A nanobody against the type IV pilus assembly protein PilZ

The starting design is a nanobody that sits against the strands and loops of PilZ, a type IV pilus assembly protein from Methylococcaceae, using all three of its CDR loops and part of its framework. Every structure and every effect on binding described here is computed by a predictive model, not measured.

Target sequence: MLEYDEKRNYIRMEIDCDVTYRLAGSDELHHGRCSSISGAGVSFIADRLFDPGKAMEINVIPKNTVTPSMTAFIEVIRSAQQDDGSYEVAATIKSIKGD

Starting nanobody: EVQLVESGGGVVQPGGSLRLSCAASGFISSSAILYWYRQAAGIERELIASIFTESFTAYVDSVKGRFTISRDNSENTMYLQMNSLRAEDTGLYYCAKLRPGSNGDPDGFDDGNYVWGQGTLVTVSS

Modelled complex:
């Protein structure tokens, strides 16, 4: 039902990036990989599911050497286990932390 | 509510360049993310570029290397420099930002979640 429809009117912006992330209020750092950015949203591969509404801070680290990393405050929309066993998290980017 | 106004569109030959501007009627935080979309006739709007910070930008493959998004926060203005224009770049170009409190779902698009300009027309004659 919620599977991707390639005829939709939006195009994902693929960014080859690593991410680090932490829940709001936690110093515990986790590692993942960005899977896409579209509009004000981000999706990334994480080590577990997260409930909708969870606030997180992520650092997006492009693999190219020209683009510096960015830190963003995000809010989880959904997460789901993928066919390969990984967990994909989709979130709204609420704001960018200034450098 | 902030209003966005695009300008700089026009008619250009293939291989030419144009610079689009997106002026805001009020304050836009330097932490706000800004976007360029375009719409060709008979096709739904497509995201082509995003600016997250002055140095963190993203592009769809079809414009990567030819288009450059930038912003001047002191002027409340975002730009799109378009080089090496092609006939398929013809369309109506919109700037946008997410409305406060709206979802920016990476797998979905709801134009009601964004503030839009009225668009500026770019025509690349073949």

Residues are numbered sequentially along each chain, not by an antibody scheme. CDR1 lies beside the target's Gly39, Ala40, Ile93 and Ile96, while CDR2 covers a nonpolar patch that includes target Met13, Ile37 and Met70. CDR3 runs past the target's Gly41 and Thr92 and brings acidic side chains to its Arg12 and Arg78. Each mutant is compared with the parent sequence, meaning the best design so far.

1. What happens if we change Phe52 to Met in CDR2? The mutant is predicted to bind more weakly. The phenyl ring rests among target Ile37, Met70, Ile93 and Ile96, whereas with methionine the model cannot place the binder reliably. A flat, rigid ring probably fills this patch better than a flexible chain. Phe52 stays.

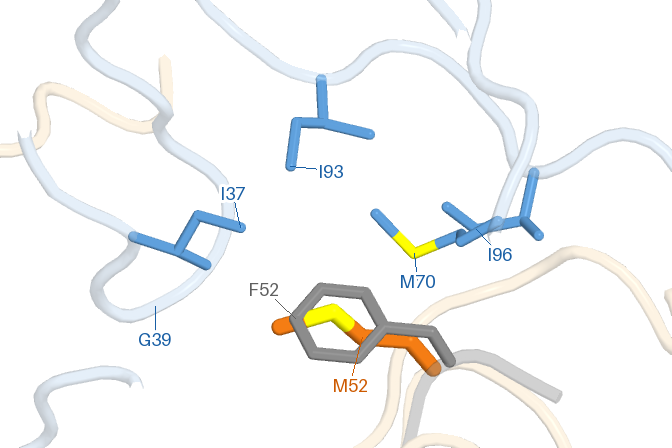
Phe52 to Met, with the old side chain gray, the new one orange, and target Ile37, Met70, Ile93 and Ile96 blue. These views use one predicted model apiece and draw its polar contacts as dashes; a bond that most other predictions lack is treated as absent in the text.

2. How about Asp105 to Tyr in CDR3? This change is predicted to be harmful. Aspartate touches target Ile77 and forms a salt bridge with Arg78, and the mutant has no dependable docked structure. Tyrosine is neutral, so losing the charge pair is a likely cause, and we keep Asp105.

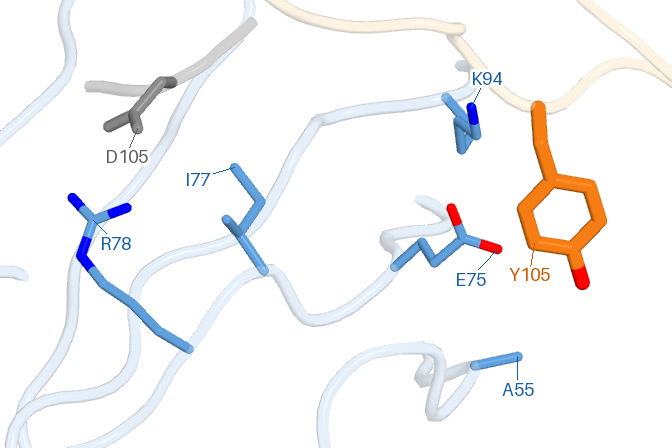
Asp105 to Tyr, laid onto the parent's pose, near target Glu75, Ile77 and Arg78.

3. What does Phe109 to Arg do, further along CDR3? It is predicted to be harmless, though no improvement. The ring's contact with target Tyr10 disappears, the arginine lies near the similarly charged target Arg78, and binder Tyr35 stops leaning on target Ala40. These contacts alone do not explain the tolerance. The parent sequence stands.

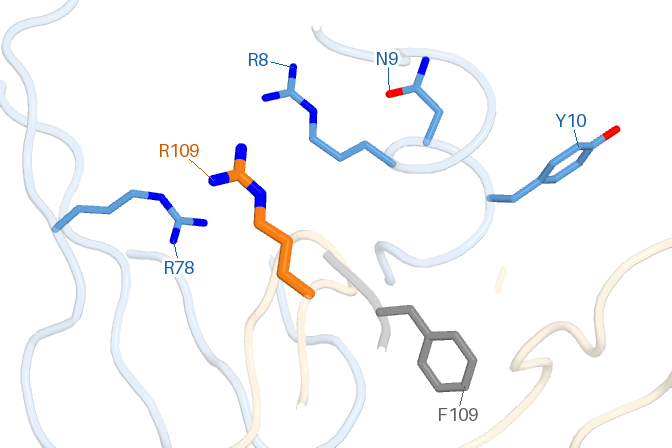
Phe109 to Arg beside target Arg8, Asn9, Tyr10 and Arg78.

4. Does one added hydroxyl matter, as in Phe56 to Tyr in CDR2? By the model, this mutant is less likely to bind. Phenylalanine nestles among target Ile15, Val60, Pro62, Thr67, Ser69 and Met70, but the tyrosine version cannot be positioned with confidence. A polar tip may be costly in such largely nonpolar surroundings, and the change is dropped.

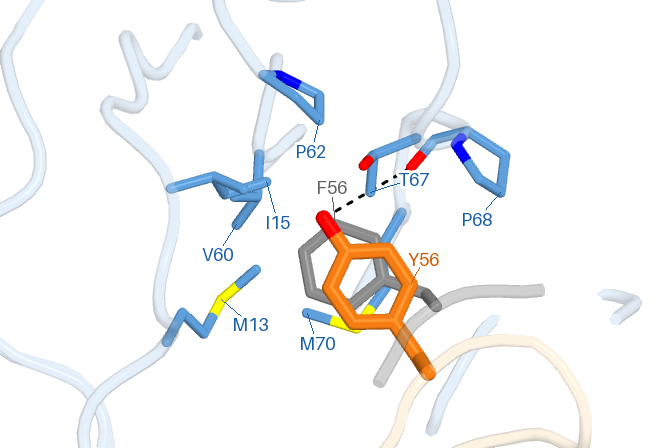
Phe56 to Tyr among target Ile15, Val60, Pro62, Thr67 and Met70.

5. What if we remove a CDR3 side chain altogether, with Phe109 to Gly? Predicted binding is about the same. Glycine gives up target Tyr10 and finds no consistent partner, while binder Asn103 comes against target Thr92. Taken with the arginine mutant, this suggests that the ring contributes little. With nothing gained overall, Phe109 remains.

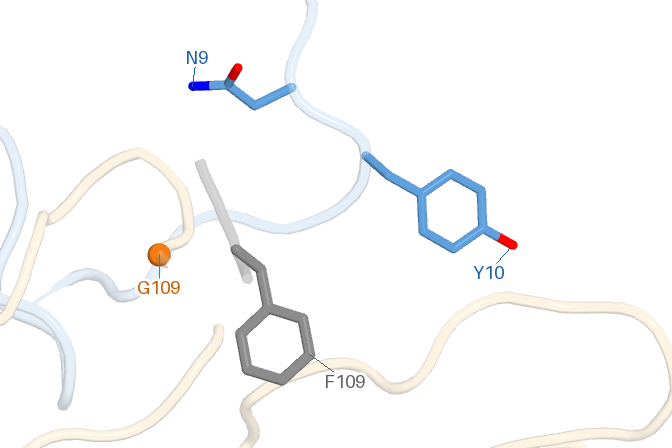
Phe109 to Gly next to target Asn9 and Tyr10.

6. And what of Ser102 to Gly, in the same loop? The mutant is predicted to bind more tightly. Serine only grazes target Thr92 and Lys94, whereas glycine hydrogen bonds to Lys94 through its backbone. Binder Asn103 also meets target Ile77, and binder Tyr114 settles against target Ala40. Glycine's conformational freedom may let the loop seat itself better. This becomes the parent sequence.

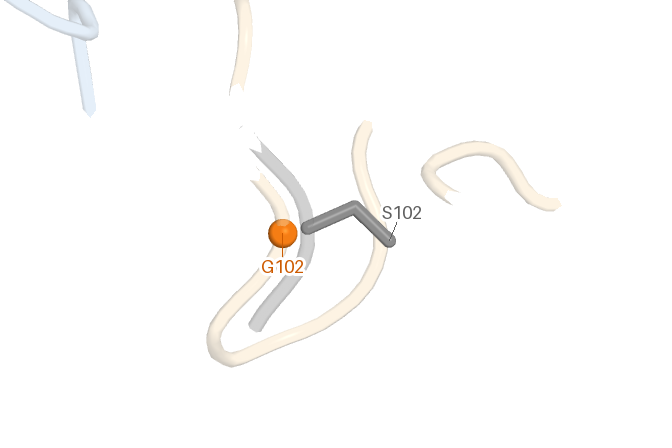
Ser102 to Gly, with no target residue near enough to be drawn.

7. How does Ile33 to Trp fare in CDR1? It is predicted to be very harmful. Isoleucine lies against target Ile93 and Ile96, and with tryptophan no trustworthy arrangement of the complex emerges. Both side chains are hydrophobic, so the bulk of the indole is the likelier problem. We set the mutant aside.

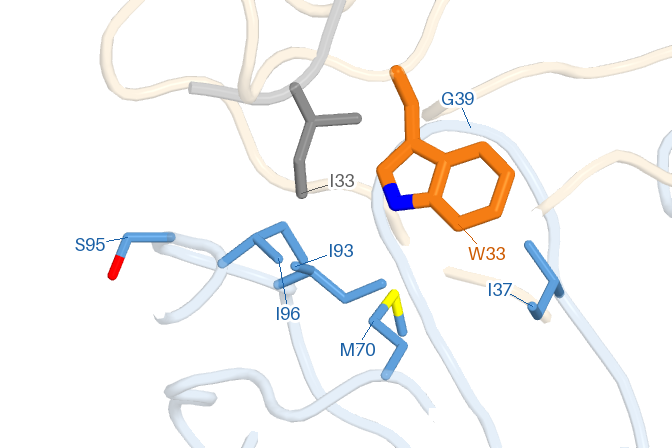
Ile33 to Trp near target Ile37, Met70, Ile93 and Ile96.

8. What would you expect from Gly104 to Leu in CDR3? The model makes this mutant far less likely to bind. The glycine backbone hydrogen bonds to the backbone of target Gly41 and to Thr92, while the leucine mutant's placement is uncertain. Main chains this close may leave no room for a side chain, and Gly104 is kept.

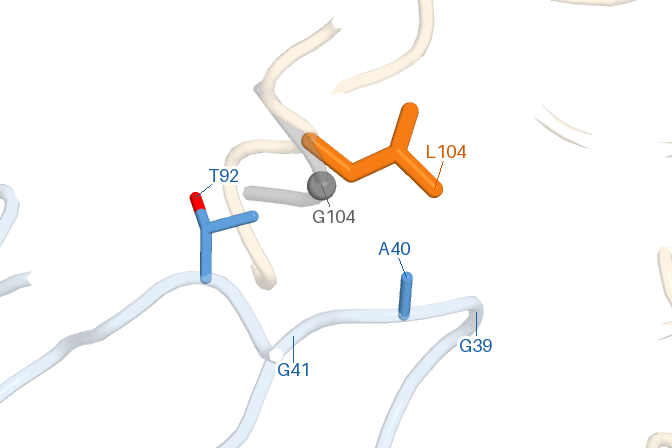
Gly104 to Leu beside target Gly39, Ala40, Gly41 and Thr92.

9. Where does Pro106 to Glu, also in CDR3, take us? Predicted binding is much weaker. Proline sits on target Gly41, Val42 and Ala90, and the glutamate version yields no convincing complex. The change plausibly both loosens the loop and presses a charge against a nonpolar surface. It is not carried forward.

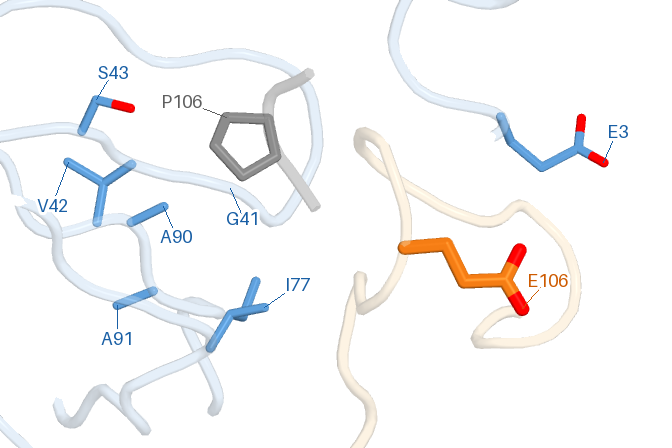
Pro106 to Glu, laid onto the parent's pose, near target Gly41, Val42, Ser43 and Ala90.

10. What about a polar ring in CDR3, with Gly104 to His? This is predicted to be very harmful. The parent's backbone bonds to target Gly41 and Thr92 again give way to an unresolved binding mode. Since leucine and histidine differ in chemistry yet fare alike, the position probably needs glycine's small size or its backbone angles. The parent sequence is unchanged.

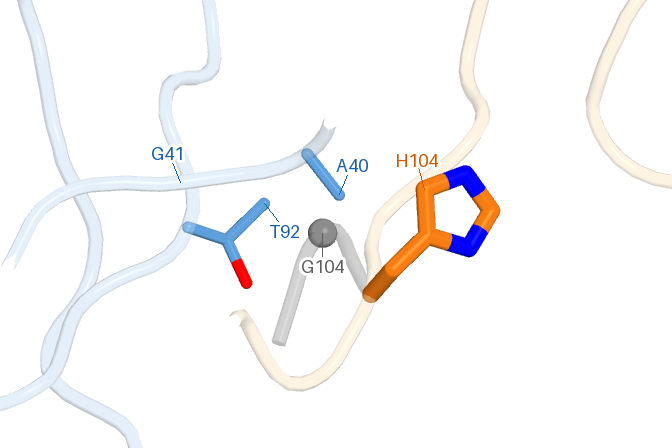
Gly104 to His beside target Ala40, Gly41 and Thr92.

11. What follows from Ala58 to Leu in CDR2? The mutant is more likely to bind, by the model. In the parent, alanine reaches only target Met13, whereas leucine keeps that contact and extends to Ile37. The longer side chain seems to fill spare nonpolar space, outweighing binder Asp105's lost contact with target Ile77. Leu58 joins Gly102 in the parent sequence.

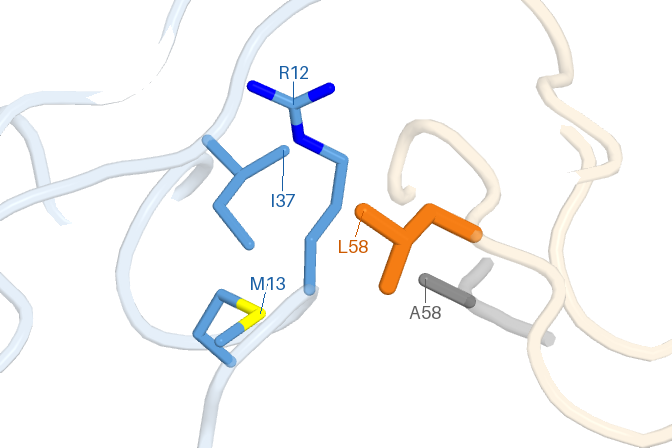
Ala58 to Leu with target Arg12, Met13 and Ile37.

12. How does the design respond to Tyr35 to Ala in CDR1? It is predicted to bind much more weakly. Tyrosine covers target Gly39 and Ala40 and hydrogen bonds to the Ala40 backbone, while alanine makes no lasting contact. Binder Ser31 also loses its backbone bond to target Ile96, and binder Ile33 leaves target Ile93 and Ser95. New contacts from binder Glu46, Leu47 and Asn103 do not compensate. Tyr35 appears to anchor CDR1, and it stays.

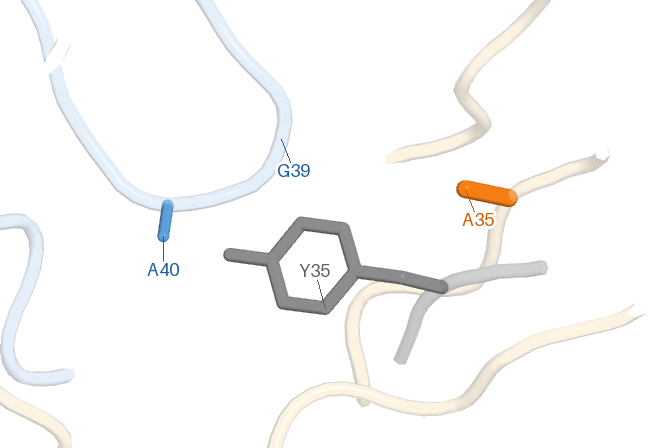
Tyr35 to Ala beside target Gly39 and Ala40.

13. What do we get from Phe56 to Asn in CDR2? The change is predicted to be very harmful. The ring now contacts target Val60, Pro62, Thr67 and Met70, and with asparagine the model finds no reliable fit. Asparagine is polar and, unlike tyrosine, gives up the ring too, which may explain the larger penalty. We retain Phe56.

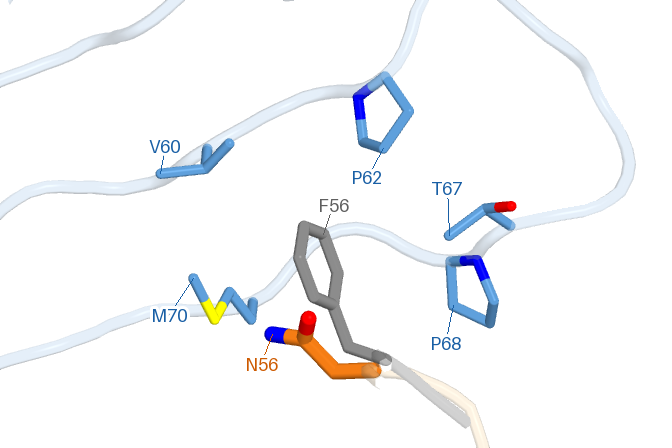
Phe56 to Asn, laid onto the parent's pose, among target Val60, Pro62, Thr67 and Met70.

14. What is the effect of Gly102 to Asn in CDR3? Binding becomes far less likely, by the model. The backbone bond to target Lys94 is lost and asparagine holds on to nothing steadily, although binder Asp105 regains target Ile77. As serine also trails glycine, the loop may need a bend that side chains hinder. Gly102 remains.

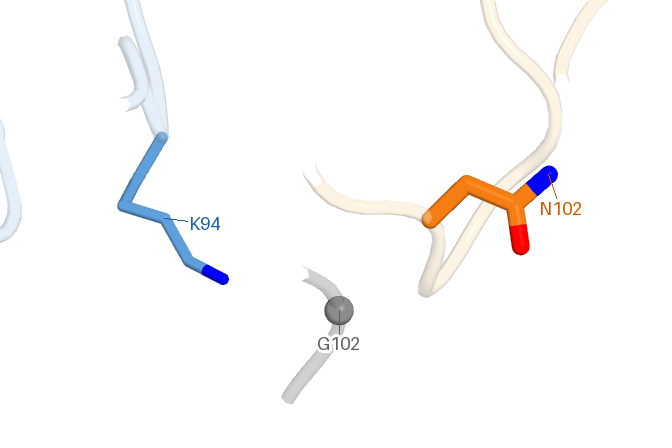
Gly102 to Asn near target Lys94.

15. How would you rank Pro106 to His in CDR3? It is predicted to bind more weakly. Histidine keeps proline's contacts with target Gly41, Val42 and Ala90, adds Ser43 and Ile77, and hydrogen bonds to the backbones of Val42 and Ala91. However, binder Gly104 loses its bonds to target Gly41 and Thr92, and binder Ile33 parts from target Ser95. The larger ring apparently gains its contacts by displacing its neighbours, so proline stays.

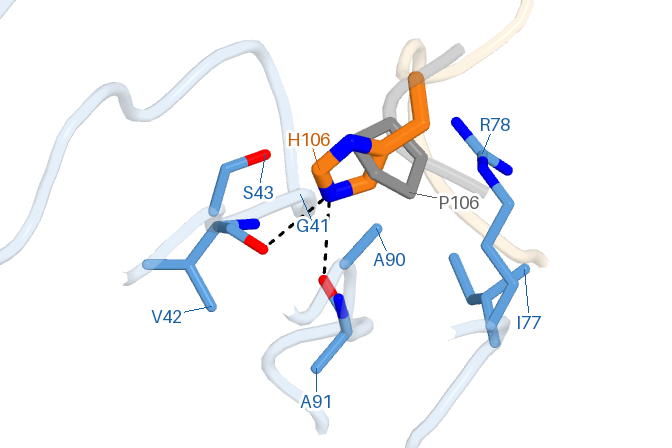
Pro106 to His among target Gly41, Val42, Ser43, Ile77, Ala90 and Ala91.

16. What comes of Ile33 to Ser in CDR1? This change is predicted to be helpful. Isoleucine touches target Ile93, Ser95 and Ile96, while serine merely brushes Ile96, so the contacts do not explain the gain. Relief of crowding is one possibility, and it would also fit the tryptophan result. Ser33 enters the parent sequence.

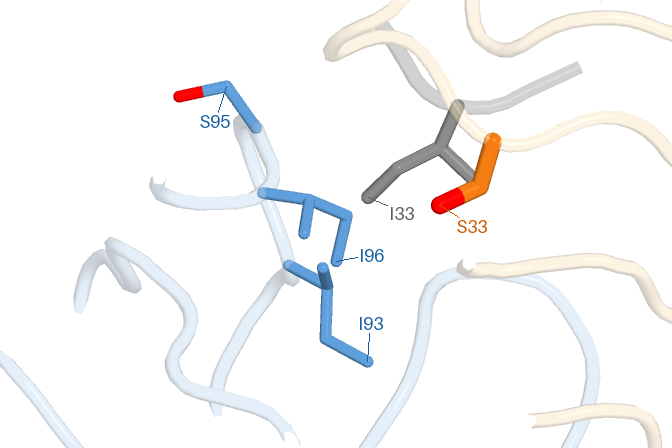
Ile33 to Ser beside target Ile93, Ser95 and Ile96.

17. What does a larger ring do in CDR2, with Phe56 to Trp? The mutant is less likely to bind, by the model. Tryptophan retains target Val60, Pro62, Thr67 and Met70, reaches Cys17 and Ile37, and hydrogen bonds to the Pro68 backbone. These added contacts leave the decline unexplained, but the results for tyrosine, asparagine and tryptophan suggest a site matched to a plain phenyl ring. Phe56 is kept.

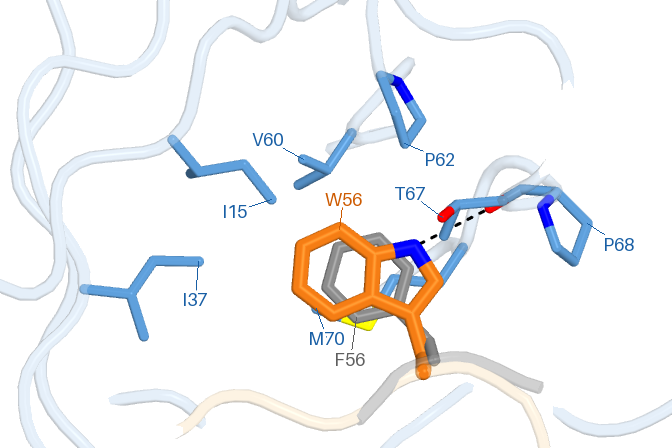
Phe56 to Trp among target Ile37, Val60, Pro62, Thr67, Pro68 and Met70.

The best design carries Ile33 to Ser, Ala58 to Leu and Ser102 to Gly. By the model it is far more likely to bind than the starting design, although confidence in its predicted interface is only moderate.

Final nanobody: EVQLVESGGGVVQPGGSLRLSCAASGFISSSASLYWYRQAAGIERELIASIFTESFTLYVDSVKGRFTISRDNSENTMYLQMNSLRAEDTGLYYCAKLRPGGNGDPDGFDDGNYVWGQGTLVTVSS

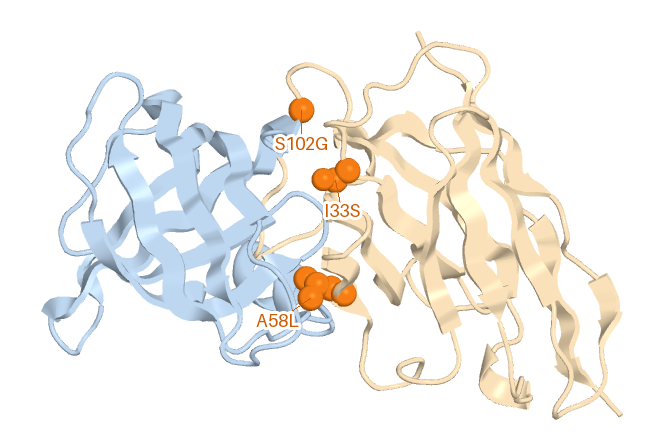
The whole final complex, with the target pale blue, the binder pale orange and the side chains that differ from the start as orange spheres.

So what does this target want from a binder? In CDR2, the predictions favor well-fitted nonpolar side chains: Phe52 against target Ile37, Met70, Ile93 and Ile96, Phe56 beside target Val60 and Pro62, and Leu58 across target Met13, Ile15 and Ile37. In CDR1 they favor Tyr35, whose ring and hydroxyl suit the target loop at Gly39 and Ala40, together with a small residue such as serine at position 33.

In CDR3, the predictions favor glycines at 102 and 104, whose backbones bond to the target, a compact proline at 106, and an acidic residue at 105 facing target Arg78. Binder Asp107 also pairs with target Arg12 and Arg78, though no mutant tests it, and position 109 appears tolerant. The predictions argue against bulk at binder position 33, side chains at 102 or 104, a charged or larger residue at 106, losing the rings at 35 or 52, and a more polar or larger side chain at 56, even when the replacement touches more of the target.